# Side-chain replacements in a minibinder against acyl carrier protein

The starting design was a helical minibinder of 90 residues, modelled against an acyl carrier protein from Acidobacteriota.

Target sequence: MTAEAVLAGIAEVAREHLDWQGPIRREMLLVEDLELDSLRLFTLAAELENHFRIHLYEDEEGELSTVGDLVDLIRSKLGRA

Starting design: SAMLEMLKFLRKAASKSPDSREEADELVDELTRKYINGEMSAKEIMEKLKSFVKNNPDFREALRKMLEDEEETKHLSKLTKRALRGLANA

Structure prediction before any mutation:
Amino acid sequence: MTAEAVLAGIAEVAREHLDWQGPIRREMLLVEDLELDSLRLFTLAAELENHFRIHLYEDEEGELSTVGDLVDLIRSKLGRA
Amino acid sequence: SAMLEMLKFLRKAASKSPDSREEADELVDELTRKYINGEMSAKEIMEKLKSFVKNNPDFREALRKMLEDEEETKHLSKLTKRALRGLANA
């Protein structure tokens, strides 16, 4: 699945489940730019698991700071399936 | 899933909640079933959990105490631990 397709999926989930109507770009910071506290970030992750049919709760992955980091993590999980 | 990991942890907190044990068990069972069946979103579940923690201080305290215990938390993802800490402070 391409990075562009994954980004589009993130945008769809953020719009529907977080009421985020703004832009979604790889360089955006998850906390600062998307205004995600720990609970909203968890909500996003849970809905992304359902959207892509993957597991995001494993702790061995790298730090997630940007939307791009999230895209890369999702692509990694999709590739392992 | 991340949500099922969280709900499993909260069921254990319910067992340690002397005044709200039965109500907490019933809530966690309902939320788990509805999540698995697609009847409730993660957003809706988080709102119900936030409300329950706010209204049930014995459950909040049981949750906080479990979160301070390394043996209870060592297998949880960072994502889930941060969310549970956020919930305990809701």
């Amino acid at each position: 699945m391409t990075a562009e397709a994954v980004l589009a999926g993130i945008a769809e989930v953020a719009r529907e489940h977080l009421d985020w109507q703004g832009p979604i770009r790889r360089e955006m910071l998850l906390v600062e730019d998307l205004e995600l506290d720990s609970l909203r970030l968890f909500t996003l992750a849970a809905e992304l698991e359902n959207h892509f049919r993957i597991h995001l709760y494993e702790d061995e992955e790298g730090e997630l700071s940007t939307v791009g980091d999230l895209v890369d993590l999702i692509r990694s999980k999709l590739g392992r399936a | 899933s991340a949500m099922l990991e969280m709900l499993k942890f909260l069921r254990k907190a319910a067992s340690k909640s002397p005044d709200s044990r039965e109500e907490a068990d019933e809530l966690v069972d309902e939320l788990t079933r509805k999540y698995i069946n697609g009847e409730m979103s993660a957003k809706e579940i988080m709102e119900k959990l936030k409300s329950f923690v706010k209204n049930n201080p014995d459950f909040r305290e049981a949750l906080r105490k479990m979160l301070e215990d390394e043996e209870e938390t060592k297998h949880l993802s960072k994502l889930t631990k941060r969310a549970l800490r956020g919930l305990a402070n809701a």

The binder gathered Ala2, Met3, Met6, Met46, Leu79 and Ala83 around the target's Phe42. Polar contacts bordered this hydrophobic cluster: binder Tyr35 hydrogen-bonded to target Asn50, binder Lys43 formed a salt bridge with target Asp19, and the binder's backbone bonded to target Ser38, Glu47 and Glu49.

All structures and binding changes described here were computed, and none was measured in the laboratory. Each design was compared with the baseline, the best design so far, and its replacements were kept only if it became the new baseline.

## Ser1Trp

The binder's first residue, Ser1, only grazed target Glu49, His55 and Tyr57. Replacing it with tryptophan was predicted to impair binding. Trp1 lay against His55 and made a backbone hydrogen bond to Glu49, so the added contacts did not explain the result.

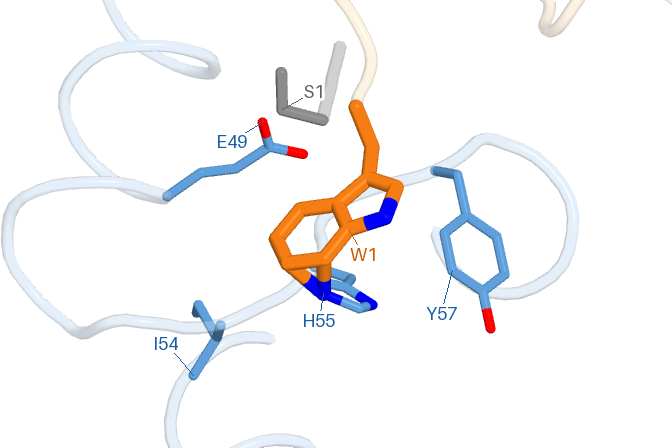
Ser1Trp near target Glu49, His55 and Tyr57, with the old side chain gray, the new one orange and target residues blue. These views use one predicted model apiece and draw its polar contacts as dashes; the text goes by what most predictions agree on, which may be fewer bonds.

## Ala42Arg and Ala83Val

Binder Ala42 rested on target Glu47 and bonded to it through the backbone, while binder Ala83 touched target Phe42. Together, the replacements were predicted to be strongly deleterious. The binder could no longer be placed reliably on the target. Larger side chains may have crowded either site, but neither could be blamed alone.

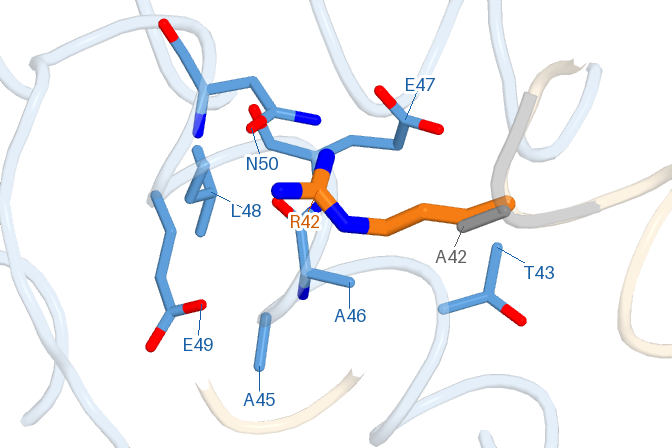
Ala42Arg laid onto the baseline's pose, near target Thr43, Ala46, Glu47 and Asn50.

## Glu5Arg

Glu5, in the binder's first helix, made marginal contact with target Tyr57. Reversing its charge was predicted to be neutral. Arg5 reached target Glu58 and formed a salt bridge, but such pairs often gain little when water competes for both charges.

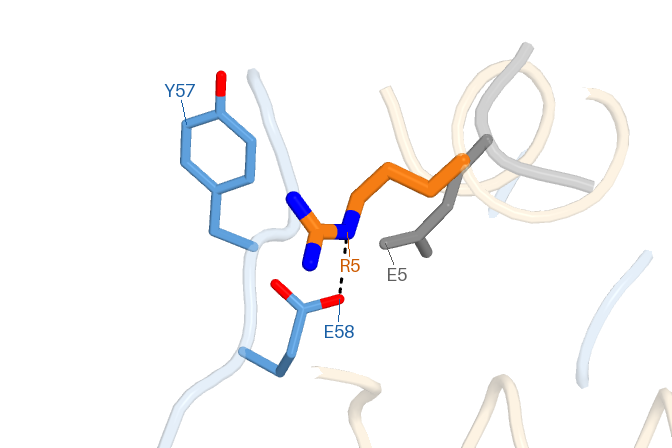
Glu5Arg beside target Tyr57 and Glu58.

## Ala2Arg

Binder Ala2 sat against target Phe42, with its backbone bonded to target Glu49. Arginine here was predicted to be deleterious. It kept the Phe42 contact, formed a salt bridge with Glu49 and bonded to the backbone of target Leu56, but the original backbone bond disappeared. Accommodating the long, charged chain may have displaced the start of the helix.

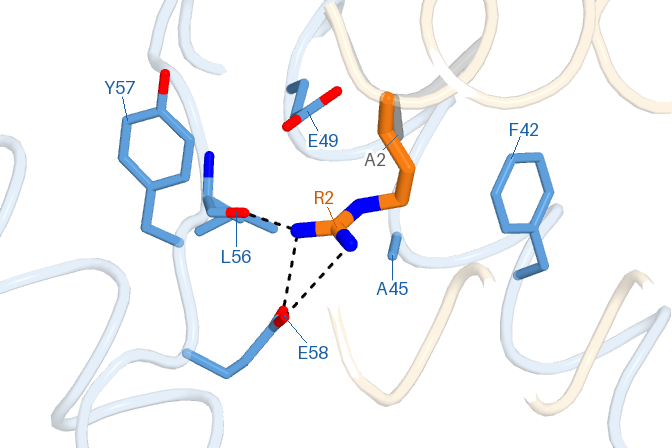
Ala2Arg among target Phe42, Ala45, Glu49 and Leu56.

## Glu5Ala

This design shortened binder Glu5, which had brushed target Tyr57. Binding was predicted to be essentially unchanged. Ala5 had no consistent target contact, and the similar results with glutamate, arginine and alanine suggested that this position contributed little.

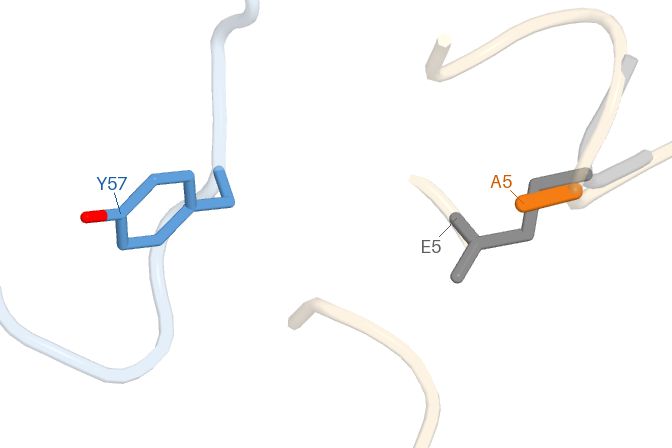
Glu5Ala near target Tyr57.

## Met6Phe and Lys50Tyr

Binder Met6 touched target Phe42, and binder Lys50 lay against target Leu39. Making both aromatic was predicted to impair binding. Each ring kept its predecessor's partner, so the contacts offered no explanation. One or both sites may have suited a flexible chain better.

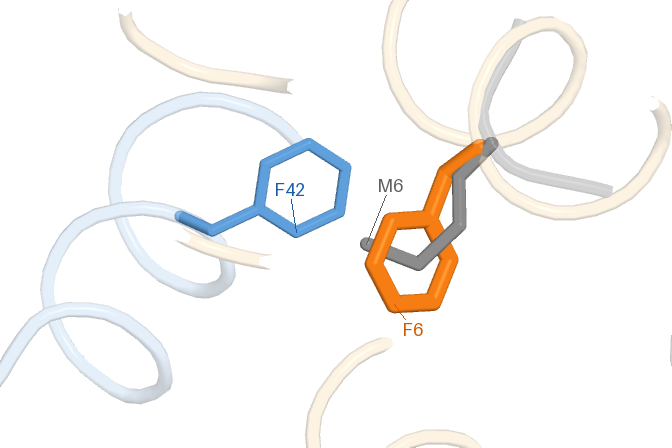
Met6Phe beside target Phe42.

## Ala42Asn and Ser77Val

Binder Ala42 met target Glu47, and the binder's loop residue Ser77 touched target Tyr57. This pair of replacements was predicted to impair binding severely. Asn42 still hydrogen-bonded to Glu47, though no longer through its backbone, and Val77 touched target Tyr57, Glu58 and Asp59. Losing the backbone bond or placing a nonpolar group against acidic residues could each have been costly.

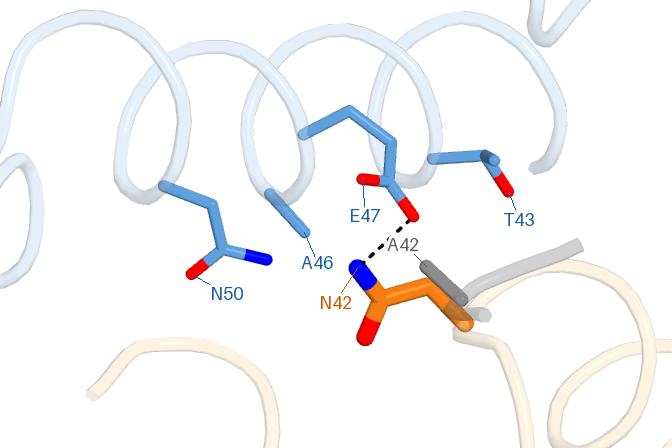
Ala42Asn near target Thr43, Ala46, Glu47 and Asn50.

## Ser41Lys

Ser41, in the loop before the binder's third helix, scarcely reached target His17 and Glu47. Lysine was predicted to improve binding, and this design became the baseline. Lys41 packed against both residues. Its length probably bridged a gap, and its positive charge may have suited the acidic surroundings, although no salt bridge appeared.

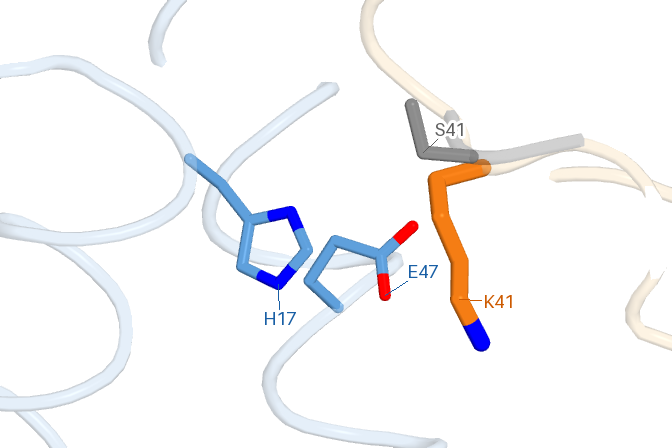
Ser41Lys with target His17 and Glu47.

## Ala42Ser and Leu87Met

In the new baseline, binder Ala42 touched target Thr43 and Glu47, and binder Leu87 touched target Leu39. The two replacements were predicted to be neutral overall. Ser42 kept the backbone bond to Glu47 and added a side-chain bond, whereas Met87 only skimmed Leu39 and binder Lys41 lost its packing against Glu47. Small gains and losses may have cancelled.

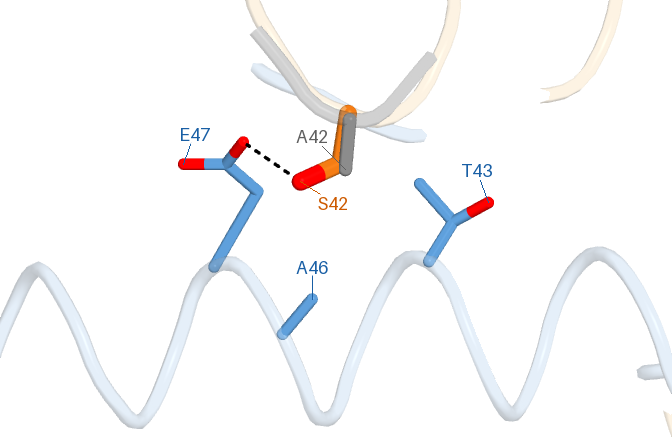
Ala42Ser near target Thr43, Ala46 and Glu47.

## Ala2Phe and Leu79Phe

Binder Ala2 contacted target Phe42 and Glu49, while binder Leu79 covered target Leu41, Phe42 and Ala45. Phenylalanine at both positions was predicted to be highly deleterious. Phe2 gained contacts with target Ala45 and Leu56, but Phe79 did not reach Phe42, and binder Ser77 left target Tyr57. Two bulky rings converging on Ala45 may have overfilled the space.

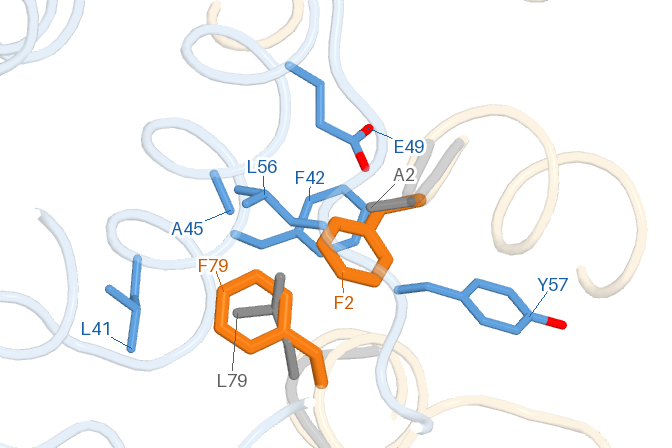
Ala2Phe and Leu79Phe around target Leu41, Phe42, Ala45 and Glu49.

## Lys43Tyr

Binder Lys43 formed the salt bridge with target Asp19. A tyrosine in its place was predicted to impair binding. Tyr43 made only glancing contact with target His17, Thr43 and Glu47, and binder Lys41 slipped off Glu47. Loss of the charge pair was the likeliest cause.

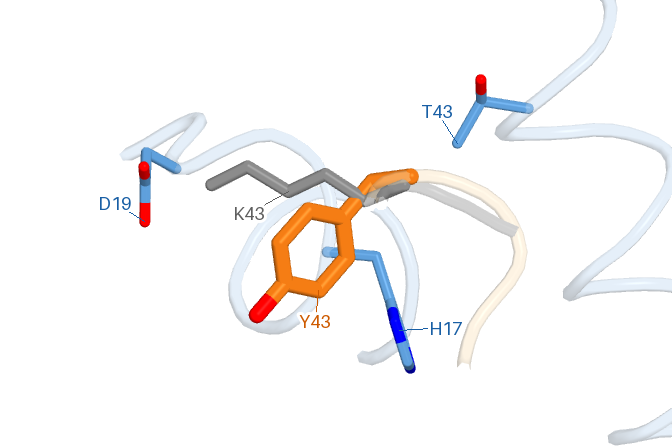
Lys43Tyr near target His17, Asp19 and Thr43.

## Ser1Tyr

Binder Ser1 lightly touched target Glu49 and His55. The replacement with tyrosine was predicted to be deleterious. Tyr1 packed against both residues, so, as with tryptophan, the contacts left the penalty unexplained. The chain terminus seemed a poor place for a large ring.

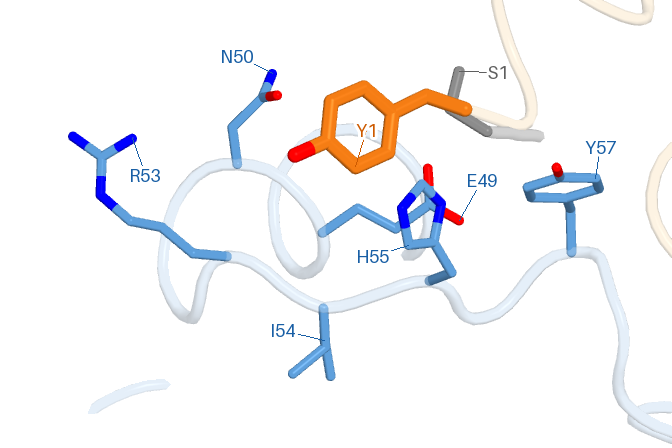
Ser1Tyr near target Glu49, Arg53, His55 and Tyr57.

## Met6Ile and Lys43Arg

Binder Met6 lay against target Phe42, and binder Lys43 paired with target Asp19. The predicted effect of replacing both was neutral. Those contacts survived, and Arg43 added a hydrogen bond to the backbone of target His17, while binder Met46 lost touch with target Leu39. The new bond may have been offset by poorer packing.

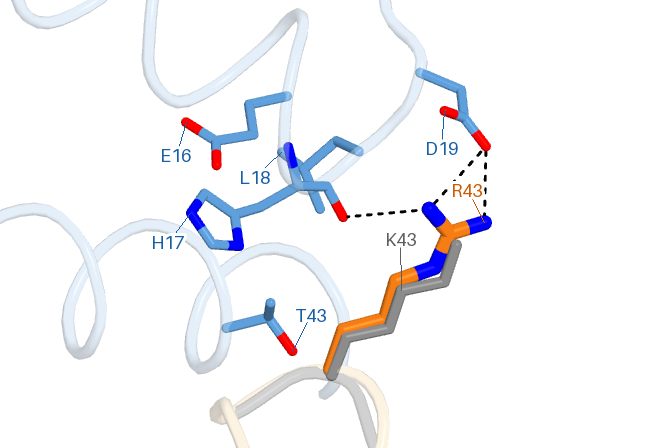
Lys43Arg near target His17, Leu18 and Asp19.

## Tyr35Ile

Tyr35, in the binder's second helix, hydrogen-bonded to target Asn50. Isoleucine was predicted to impair binding greatly. Ile35 made no lasting contact with the target, and binder Lys41 stopped packing against target Glu47. Because this replacement stood alone, it showed the tyrosine's importance in the model, probably as a long, rigid support for a hydroxyl group.

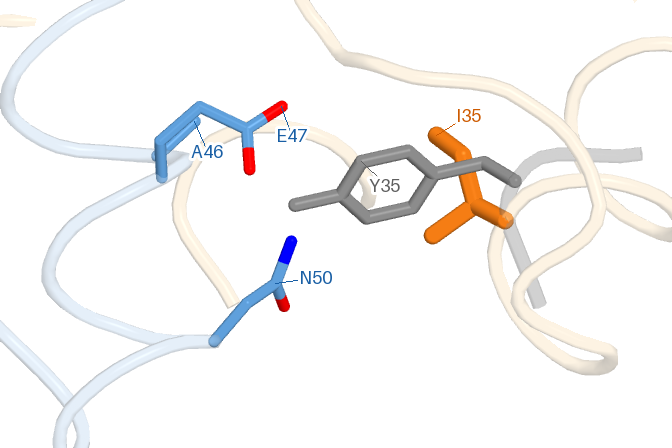
Tyr35Ile near target Ala46, Glu47 and Asn50.

## Lys78His and Ala83Met

In the binder's sixth helix, Lys78 touched target Glu60 and Ala83 touched target Phe42. Changing both was predicted to be strongly deleterious. Each kept its partner, and His78 and binder Ser77 gained bonds to the target's backbone. However, binder Arg82 lost its bond to target Ser38, and binder Leu87 and Lys41 lost their packing against target Leu39 and Glu47, respectively. Methionine may have wedged the helix outward, although its effect was not separated from histidine's.

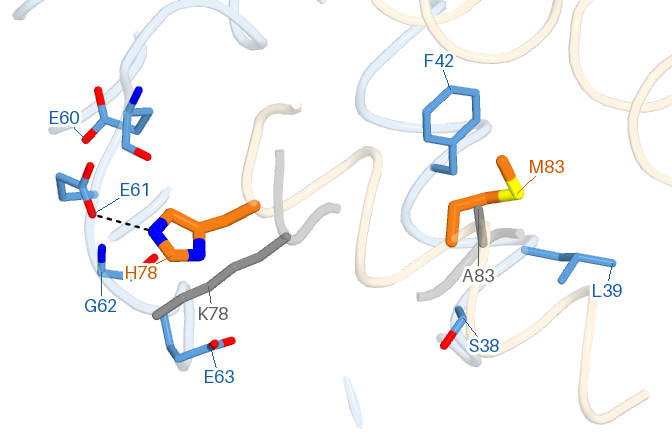
Lys78His and Ala83Met with target Ser38, Leu39, Phe42 and Glu60.

## Ala2Ile and Lys43Arg

Binder Ala2 touched target Phe42 and bonded to target Glu49, while binder Lys43 paired with target Asp19. This combination was predicted to be beneficial and joined Lys41 in the baseline. Ile2 kept the backbone bond and packed against target Phe42, Ala45, Ala46 and Glu49, although binder Leu79 lost contact with Phe42. Arg43 kept the salt bridge and bonded to the backbone of target His17.

Isoleucine plausibly filled space left by the target's small alanines. Arginine's neutral result alongside Met6Ile was consistent with that reading, but neither of these replacements was tested alone.

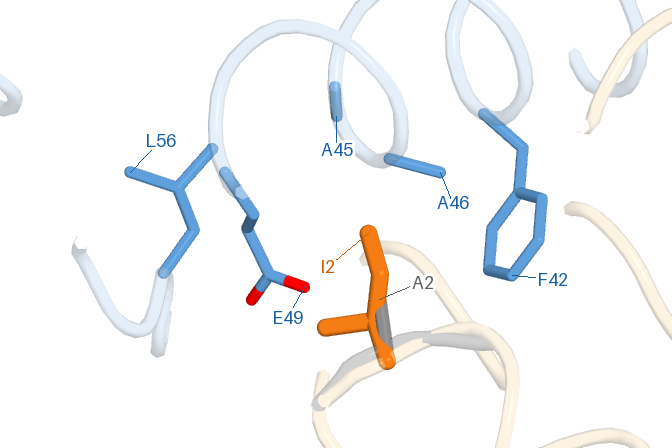
Ala2Ile among target Phe42, Ala45, Ala46 and Glu49.

## Lys78Arg

In this baseline, binder Lys78 lay against target Glu58 and formed a salt bridge with it. Arginine was predicted to leave binding about the same. It bonded instead to the backbone of target Glu61 and Gly62, suggesting that this loop offered alternative polar partners of similar value.

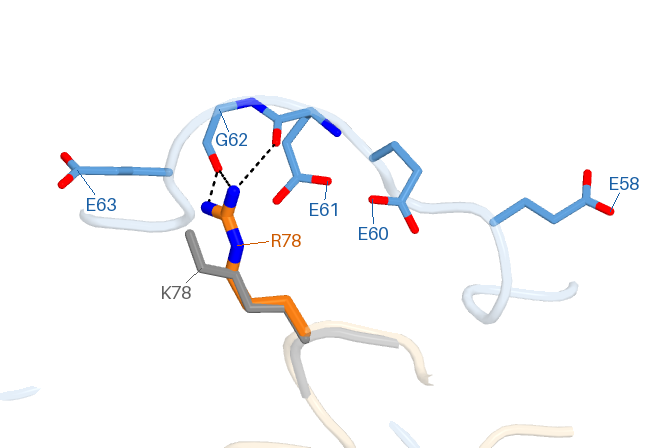
Lys78Arg near target Glu58, Glu61 and Gly62.

## Ile2Val

Binder Ile2 contacted target Phe42, Ala45, Ala46 and Glu49. Trimming it to valine was predicted to be neutral. Val2 traded Ala45 for target Tyr57 and retained the other contacts, including the backbone bond. Either branched side chain appeared to fit.

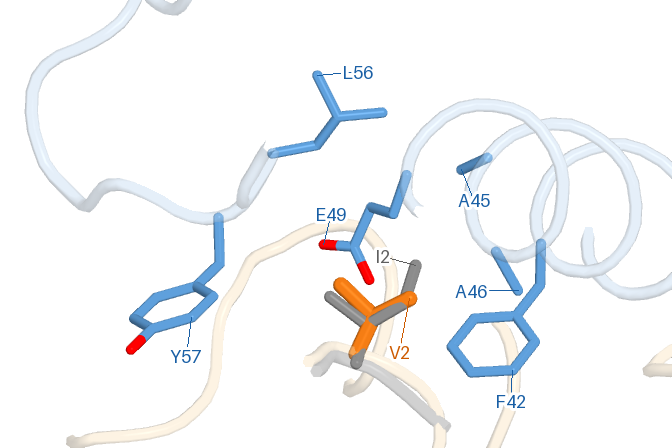
Ile2Val among target Phe42, Ala46, Glu49 and Tyr57.

## The final design and the target's preferences

The best design carried Ala2Ile, Ser41Lys and Lys43Arg, which together were predicted to improve binding greatly over the start. Its interface was modelled with confidence.

Final design: SIMLEMLKFLRKAASKSPDSREEADELVDELTRKYINGEMKAREIMEKLKSFVKNNPDFREALRKMLEDEEETKHLSKLTKRALRGLANA

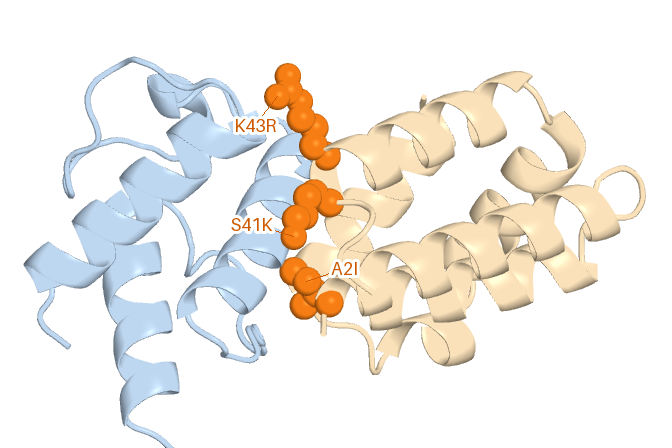
The final complex, with the target pale blue, the binder pale orange and the side chains of Ile2, Lys41 and Arg43 as orange spheres.

The predictions favored a hydrophobic center over target Leu39, Leu41, Phe42 and Ala45, supplied by binder Met3, Met6, Met46, Leu79, Ala83 and Leu87, with isoleucine or valine at position 2. Met3 and Met46 were never varied, so their roles rested on contacts alone. Around this center, the favored binder residues were Tyr35 for target Asn50, Lys41 for target His17 and Glu47, and a positive side chain at position 43 for target Asp19. Binder position 5 was tolerant, and position 78 accepted lysine or arginine.

The predictions disfavored large rings at binder position 1, arginine at position 2, and loss of Tyr35 or the charge at position 43. Less directly, paired replacements argued for keeping binder positions 42 and 83 small and against adding aromatic bulk around the center. Extra contacts alone were a poor guide, and every design that matched or beat its baseline preserved the binder's backbone hydrogen bonds to target Ser38, Glu47 and Glu49.